Tuning a minibinder against an archaeal glutaredoxin domain

The starting design was a 77-residue minibinder modelled against a glutaredoxin domain-containing protein from Archaea. All structures and binding effects described here are computed estimates that experiments would have to confirm.

Target sequence: MEEQLAKKLLHENVEFVLFTTRTCPFCPKAKAILHQNSFSWKEFNVAKTRSLYSMVVASTGHKTVPAIYDTRTEEAVFIGGSDDLVELLKSESNPPSKGFFSFFKRK

Starting design: SNNSMEFMERTEIMSYYRGKERKLLVELFEVVENGETYYDLHVTTNDGPRVERFDDEDDADERFDEIVDDFLERYAQ

A model of the two together, with the target as the first chain:
């Protein structure tokens, strides 16, 4: 039952929970994005939390890393990987309009 | 310098960040220096950063959890 998984993730009392590996090329990017936007997170290393991660795979069918949950509400919402995180935050911080911070022309 | 850190590899294994009213960043690194492995726990709070070094990964894991759990009990209740 996903209830045990959700309880564990929500107990971390952070905005996002990530599952990562040491060799994950996109995991540093995901954390950098969260830090840049001042979001809190907890990172679980897959090798150290195999039973918890197996619940993630069973629940979502998602077998790659990073595996990211949005825990900003009272539900643990699986959002996918780093590209999905980028898409989520982009749509939230720059709703349908022109020109936004990423095109800020910062050197 | 030319590889003054040539046998130092640092890999972030795990992290926890919260930066609202009370700041906590805990980062656990595996550090390989000249064939020796250490586990460095970088803890940043409003009082500034500190580093605790461990020879044993399980000791570092336990300390990581202790710091996070203590924070949660104080500020997330």
């Amino acid at each position: 039952m996903e209830e045990q998984l959700a309880k564990k993730l929500l107990h971390e009392n952070v905005e996002f929970v990530l599952f990562t590996t040491r060799t994950c090329p996109f995991c540093p990017k995901a954390k950098a994005i969260l830090h840049q936007n001042s979001f809190s997170w907890k990172e679980f290393n897959v090798a150290k939390t195999r039973s918890l991660y197996s619940m993630v795979v069973a629940s979502t069918g998602h077998k790659t890393v990073p595996a990211i949950y949005d825990t900003r509400t009272e539900e643990a919402v699986f959002i996918g990987g780093s590209d999905d995180l980028v898409e989520l935050l982009k749509s939230e911080s720059n709703p349908p309009s022109k020109g936004f911070f990423s095109f800020f022309k910062r050197k | 310098s030319n590889n003054s850190m040539e046998f130092m590899e640092r890999t972030e294994i795990m992290s926890y960040y919260r930066g609202k009213e009370r700041k906590l960043l805990v980062e656990l690194f595996e550090v390989v220096e000249n064939g020796e492995t250490y586990y460095d726990l970088h803890v940043t709070t409003n009082d500034g950063p500190r580093v605790e070094r461990f020879d044993d990964e399980d000791d570092a894991d336990e300390r990581f959890d202790e710091i996070v759990d203590d924070f949660l009990e104080r500020y997330a209740q």

The binder laid its first strand alongside a target strand, with backbone hydrogen bonds from binder S15 to target E43 and from binder Y17 to target W41. Binder M14 and Y16 on that strand, and F64 on the helix, gathered around target K42. Binder T11 and I13 rested against target R22, while binder R18 reached target N13 and S40. The binder's acidic E12, E30, E57 and D61 formed salt bridges among the target's basic R22, K31 and K48.

Each variant was made from the best design so far, called the reference, and compared with it. Edited positions always belong to the binder.

1. The predicted effect of S to R at position 15 with Y to R at position 16 was detrimental to binding. Binder S15 had hydrogen bonded to target W41 and E43, and binder Y16 had lain against target V14 and K42. The variant could not be placed reliably. Long, positive side chains may have crowded the paired strands, but neither edit could be blamed alone.

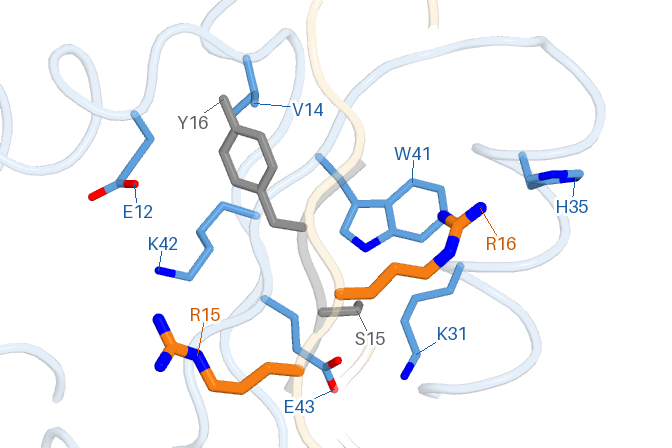
S to R at 15 and Y to R at 16, overlaid on the earlier pose near target V14, W41, K42 and E43, with old side chains gray, new ones orange and target residues blue. The close-ups each come from a single predicted structure, whose polar contacts are dashed; the text follows the consensus of the predictions, so the two can differ.

2. By the model's reckoning, the variant with M to R at position 14 and S to R at position 15 was a weaker binder than the reference. It replaced both the methionine that touched target K42 and the small serine at the strand pairing. No dependable pose emerged, so charge repulsion and crowding were only possible explanations.

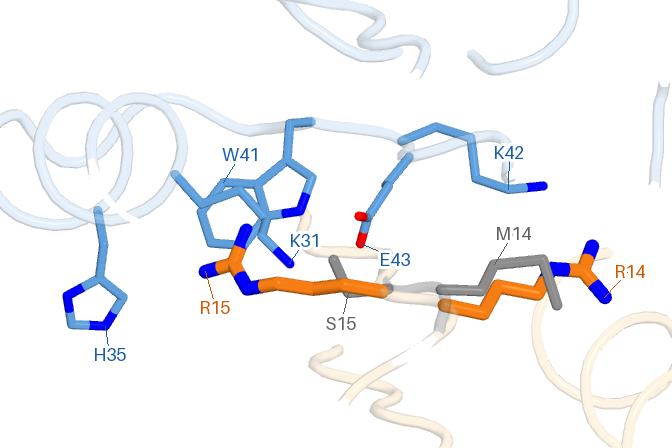
M to R at 14 and S to R at 15, overlaid on the earlier pose near target W41, K42 and E43.

3. In this model, S to F at position 15 with E to K at position 30 appeared to leave the binder worse at binding the target. Phenylalanine lacks serine's hydroxyl, and lysine could not replace the salt bridge from E30, on the binder's second strand, to target R22. Either change might have mattered, and the variant's placement was uncertain.

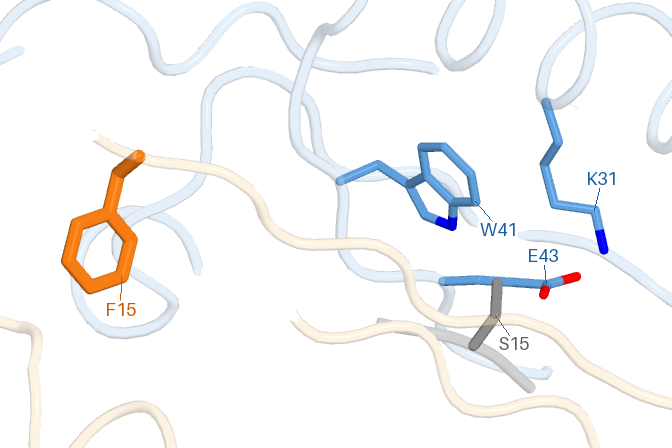
S to F at 15, overlaid on the earlier pose near target K31, W41 and E43.

4. The computed effect of M to R at position 14 alone was unfavorable. Again there was no trustworthy pose, but this time the edit was isolated. Methionine can lie against the hydrocarbon stem of target K42 without opposing its charge, whereas arginine probably brought like charges together.

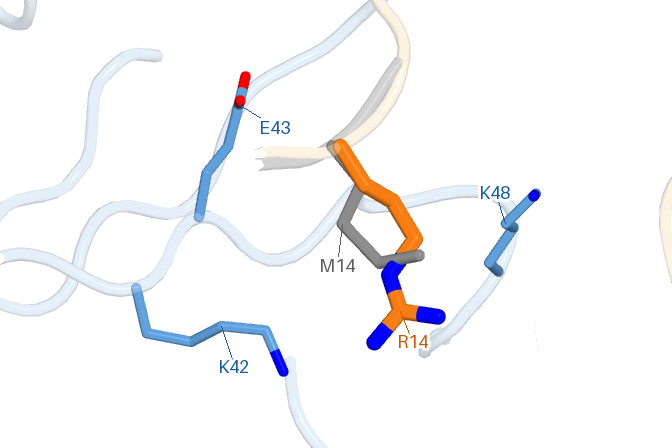
M to R at 14, overlaid on the earlier pose near target K42, E43 and K48.

5. The model rated the variant with F to W at position 64 a weaker binder than the reference. Binder F64 had reached from the helix to target K42. Tryptophan kept the aromatic character, so its larger ring may have fitted poorly, although the variant's contacts could not be established.

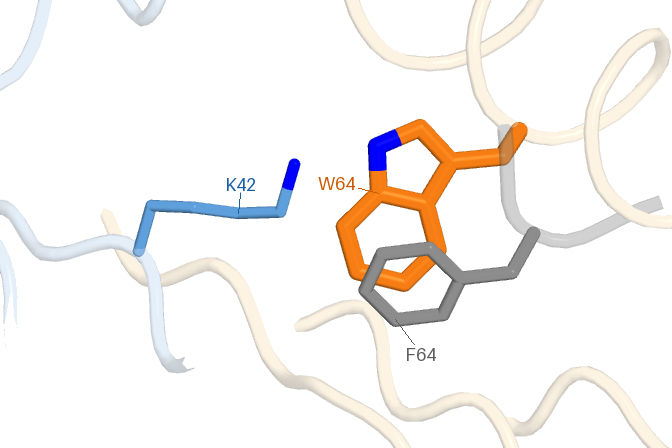
F to W at 64, beside target K42.

6. In the prediction, Y to Q at position 17 with E to Y at position 57 appeared to weaken binding. Binder Y17 had packed against target F39 and W41, and binder E57 had formed salt bridges from the helix to target R22 and K48. Losing either the ring or the charge could have been responsible, and no clear pose separated them. The starting design remained the reference.

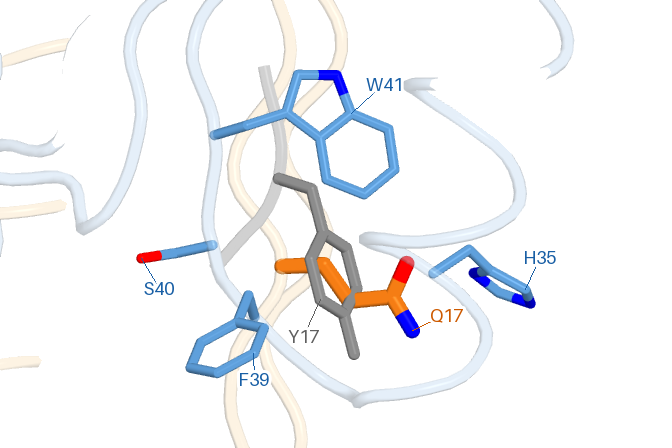
Y to Q at 17, near target H35, F39, S40 and W41.

7. The predicted effect of E to F at position 12 on binding was strongly favorable. Binder E12 had formed a salt bridge with target K31 but also sat near the like charge of target E43. The new F12 packed against target E43 and N45, with a backbone hydrogen bond to the latter. Binder I13 gained backbone pairing with target N45, and binder M14 reached target F44. Binder T11 and I13 left target R22 and now lay against target K48, while binder S15 lost its hydrogen bond to target W41. Replacing repulsion with packing plausibly let the strands pair over a longer stretch. This variant became the reference.

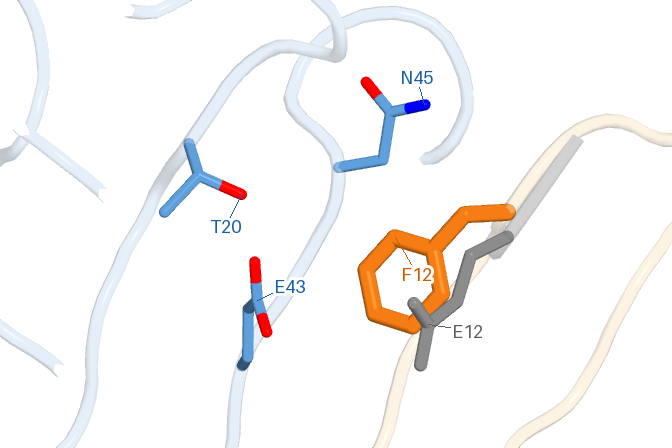
E to F at 12, with the old binder overlaid on the new pose near target T20, E43 and N45.

8. As modelled, the variant with Y to H at position 17 and F to Y at position 64 bound more weakly than the reference. Binder H17 kept its contacts with target W41 but lost the hydrogen bond and packing that tyrosine had by now made with target H35. Binder Y64 still touched target K42, though binder M14 no longer did. Binder K20 traded a salt bridge with target E15 for contact with target S38, and target E12 now lay against binder Y16 and near the like-charged binder D65. With changes this widespread, the cost could not be assigned to one edit.

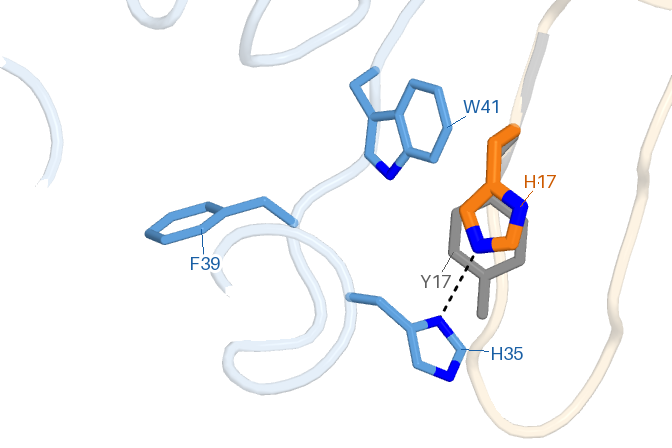
Y to H at 17, near target H35, F39 and W41.

9. In this model, S to D at position 15 appeared to leave the binder far worse at binding the target. Binder S15 had paired through its backbone with target E43, and the variant had no reliable pose. Aspartate would have put a negative charge beside that glutamate, and it also tends to suit strands poorly.

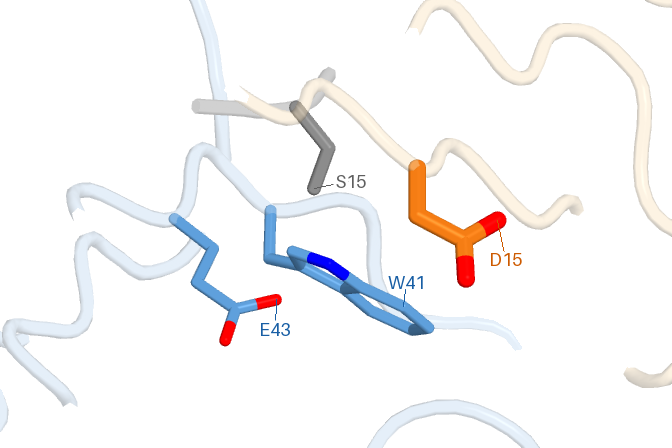
S to D at 15, overlaid on the earlier pose near target W41 and E43.

10. The computed effect of V to K at position 51 on binding was about neutral. This position on the binder's fourth strand made no persistent contact with the target before or after, which probably explained why a new charge mattered so little. The edit was not kept.

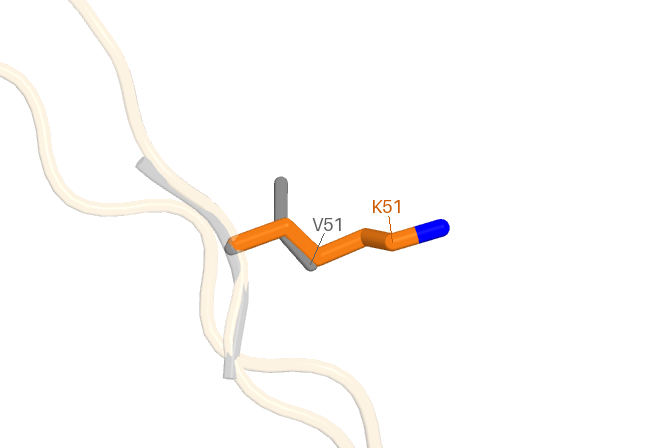
V to K at 51, with no target residue close enough to be drawn.

11. By the model's reckoning, the variant with K to R at position 20 was about as good a binder as the reference. Both side chains formed a salt bridge from this binder loop to target E15, suggesting that either positive group could serve. The reference kept its lysine.

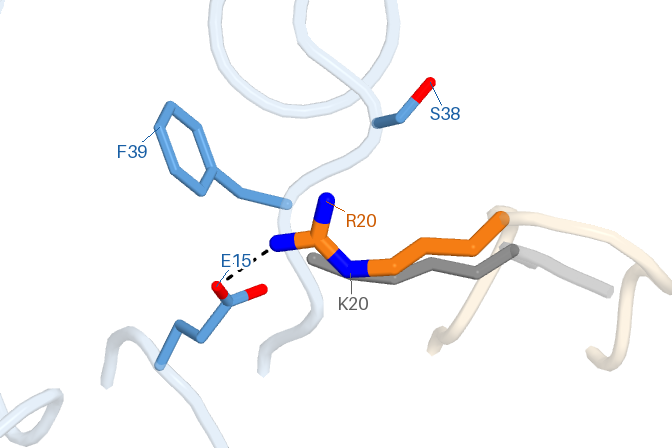
K to R at 20, near target E15, S38 and F39.

12. In the prediction, I to S at position 13 appeared to weaken binding greatly. Binder I13 had paired with the backbone of target N45 and leaned on target K48. Serine has the same backbone groups but offers little nonpolar surface and favors strands less. Both differences may have counted, though the variant could not be positioned with confidence.

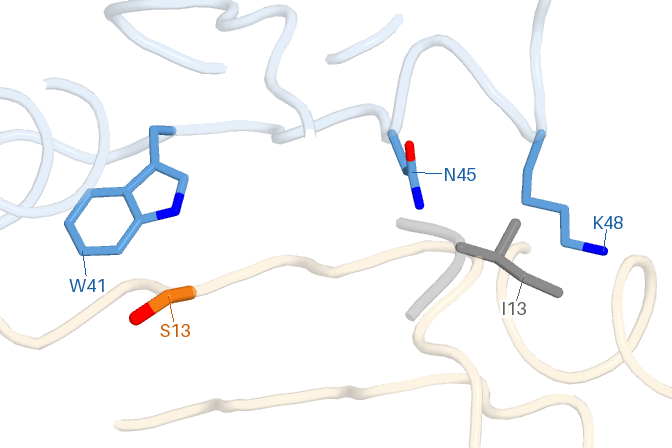
I to S at 13, overlaid on the earlier pose near target W41, N45 and K48.

13. The modelled effect of E to K at position 30 with L to I at position 72 was strongly detrimental to binding. In the reference, binder E30 formed a salt bridge with target K48, and lysine turned that attraction into a meeting of like charges. On the helix, binder L72 had packed against target N13, which isoleucine only grazed. The charge reversal was a likely contributor, but it was not tested alone.

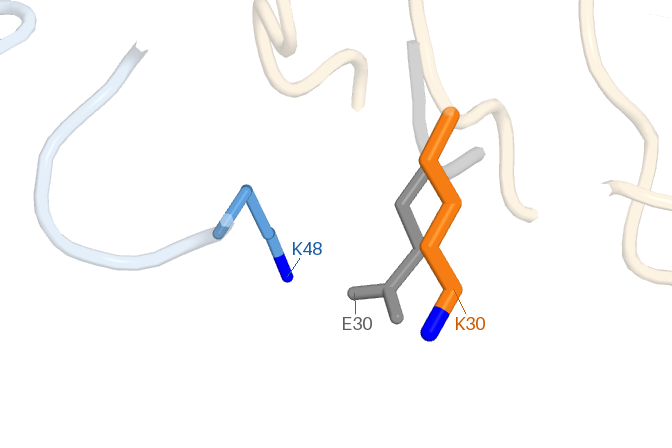
E to K at 30, beside target K48.

14. The model judged the variant with Y to D at position 16 and K to R at position 20 a far weaker binder than the reference. It yielded no credible pose. Because the same edit at position 20 had been neutral alone, suspicion fell on aspartate, which removed the ring that had covered target V14 and K42.

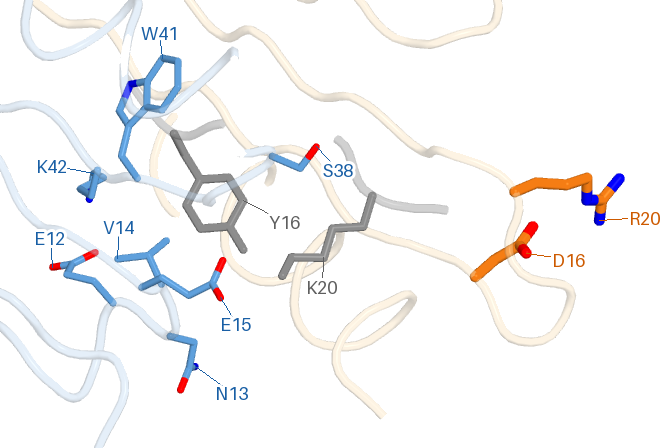
Y to D at 16 and K to R at 20, overlaid on the earlier pose near target E12, V14, E15 and K42.

15. In this model, Y to F at position 16 with L to Y at position 72 appeared to leave the binder better at binding the target. Binder F16 stayed against target V14 but gave up contact with target K42. Binder Y72 kept the packing against target N13 and added a hydrogen bond to its backbone, which leucine's side chain could not offer. That bond may have helped, although neither edit was isolated. Both were carried into the new reference.

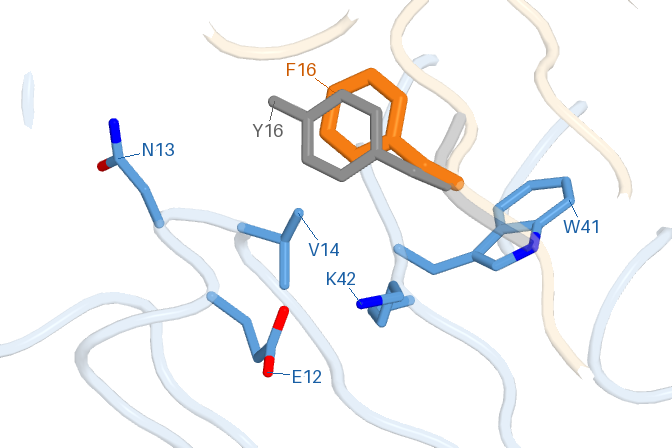
Y to F at 16, near target N13, V14 and K42.

16. The predicted effect of M to Q at position 14 with E to K at position 30 was severely detrimental to binding. Binder M14 had nestled against target K42 and F44, a surface probably less suited to polar glutamine, and binder E30 had been the charge partner of target K48. The variant's pose was unresolved, as was each edit's share of the loss.

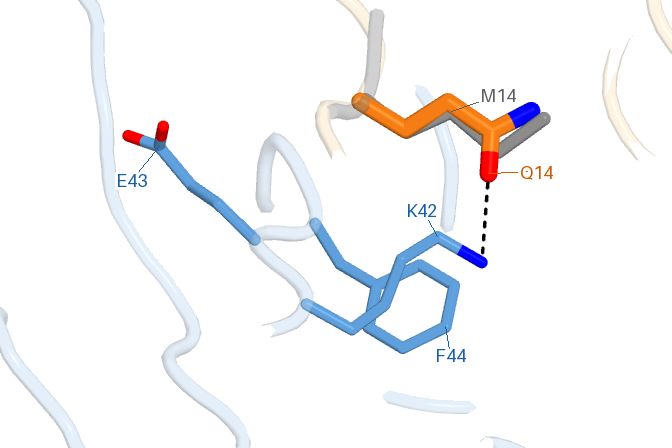
M to Q at 14, near target K42, E43 and F44.

17. As computed, the variant with F to L at position 64 was a weaker binder than the reference. Leucine scarcely reached target K42, and binder M14 lost its contact with that lysine too. Together with the earlier tryptophan result, this suggested that the site suited the particular size and shape of phenylalanine, which was retained.

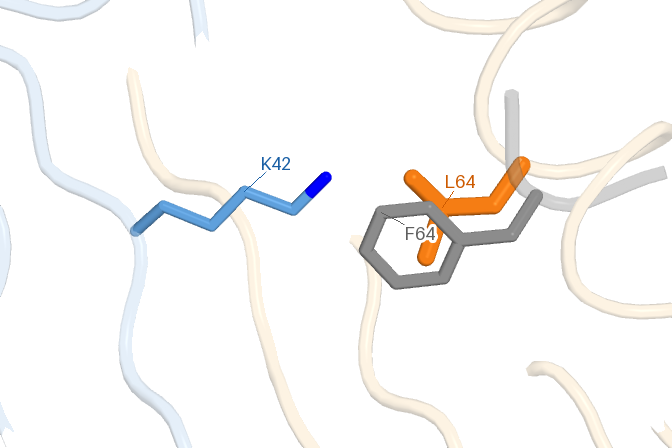
F to L at 64, beside target K42.

The best design overall was variant 15, which carried E to F at position 12, Y to F at position 16 and L to Y at position 72. It was predicted to bind far better than the starting design, and its interface was modelled with confidence.

Final design: SNNSMEFMERTFIMSFYRGKERKLLVELFEVVENGETYYDLHVTTNDGPRVERFDDEDDADERFDEIVDDFYERYAQ

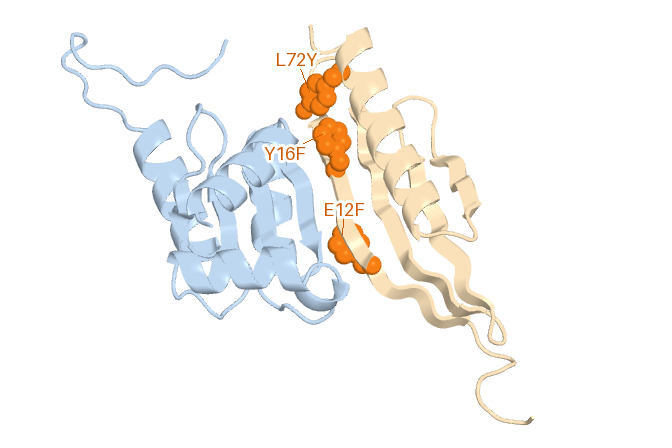
The whole final complex, with the target pale blue, the binder pale orange and the side chains that differ from the start as orange spheres.

For this target, the predictions favored a binder strand paired with the target's own, with binder I13, S15 and Y17 bonded through the backbone to target N45, E43 and W41, respectively. Along that strand, they favored phenylalanine at 12 against target E43 and N45, a branched nonpolar residue at 13 against target K48, methionine at 14 against target K42 and F44, and a small, uncharged serine at 15. The best design also had an aromatic ring at 16 over target V14 and a tyrosine at 17 that reached target H35 and W41.

Around the strand, the preferred arrangement had lysine or arginine at 20 for target E15, an acid at 30 for target K48, phenylalanine at 64 for target K42, and tyrosine at 72 for target N13. The evidence for positions 16, 17, 30 and 72 came only from combined edits. The predictions argued against shrinking the packing side chains, enlarging the ring at 64, and placing like charges across the interface, whether an acid at 12 or 15 near target E43, a base at 14 near target K42, or a base at 30 near target K48.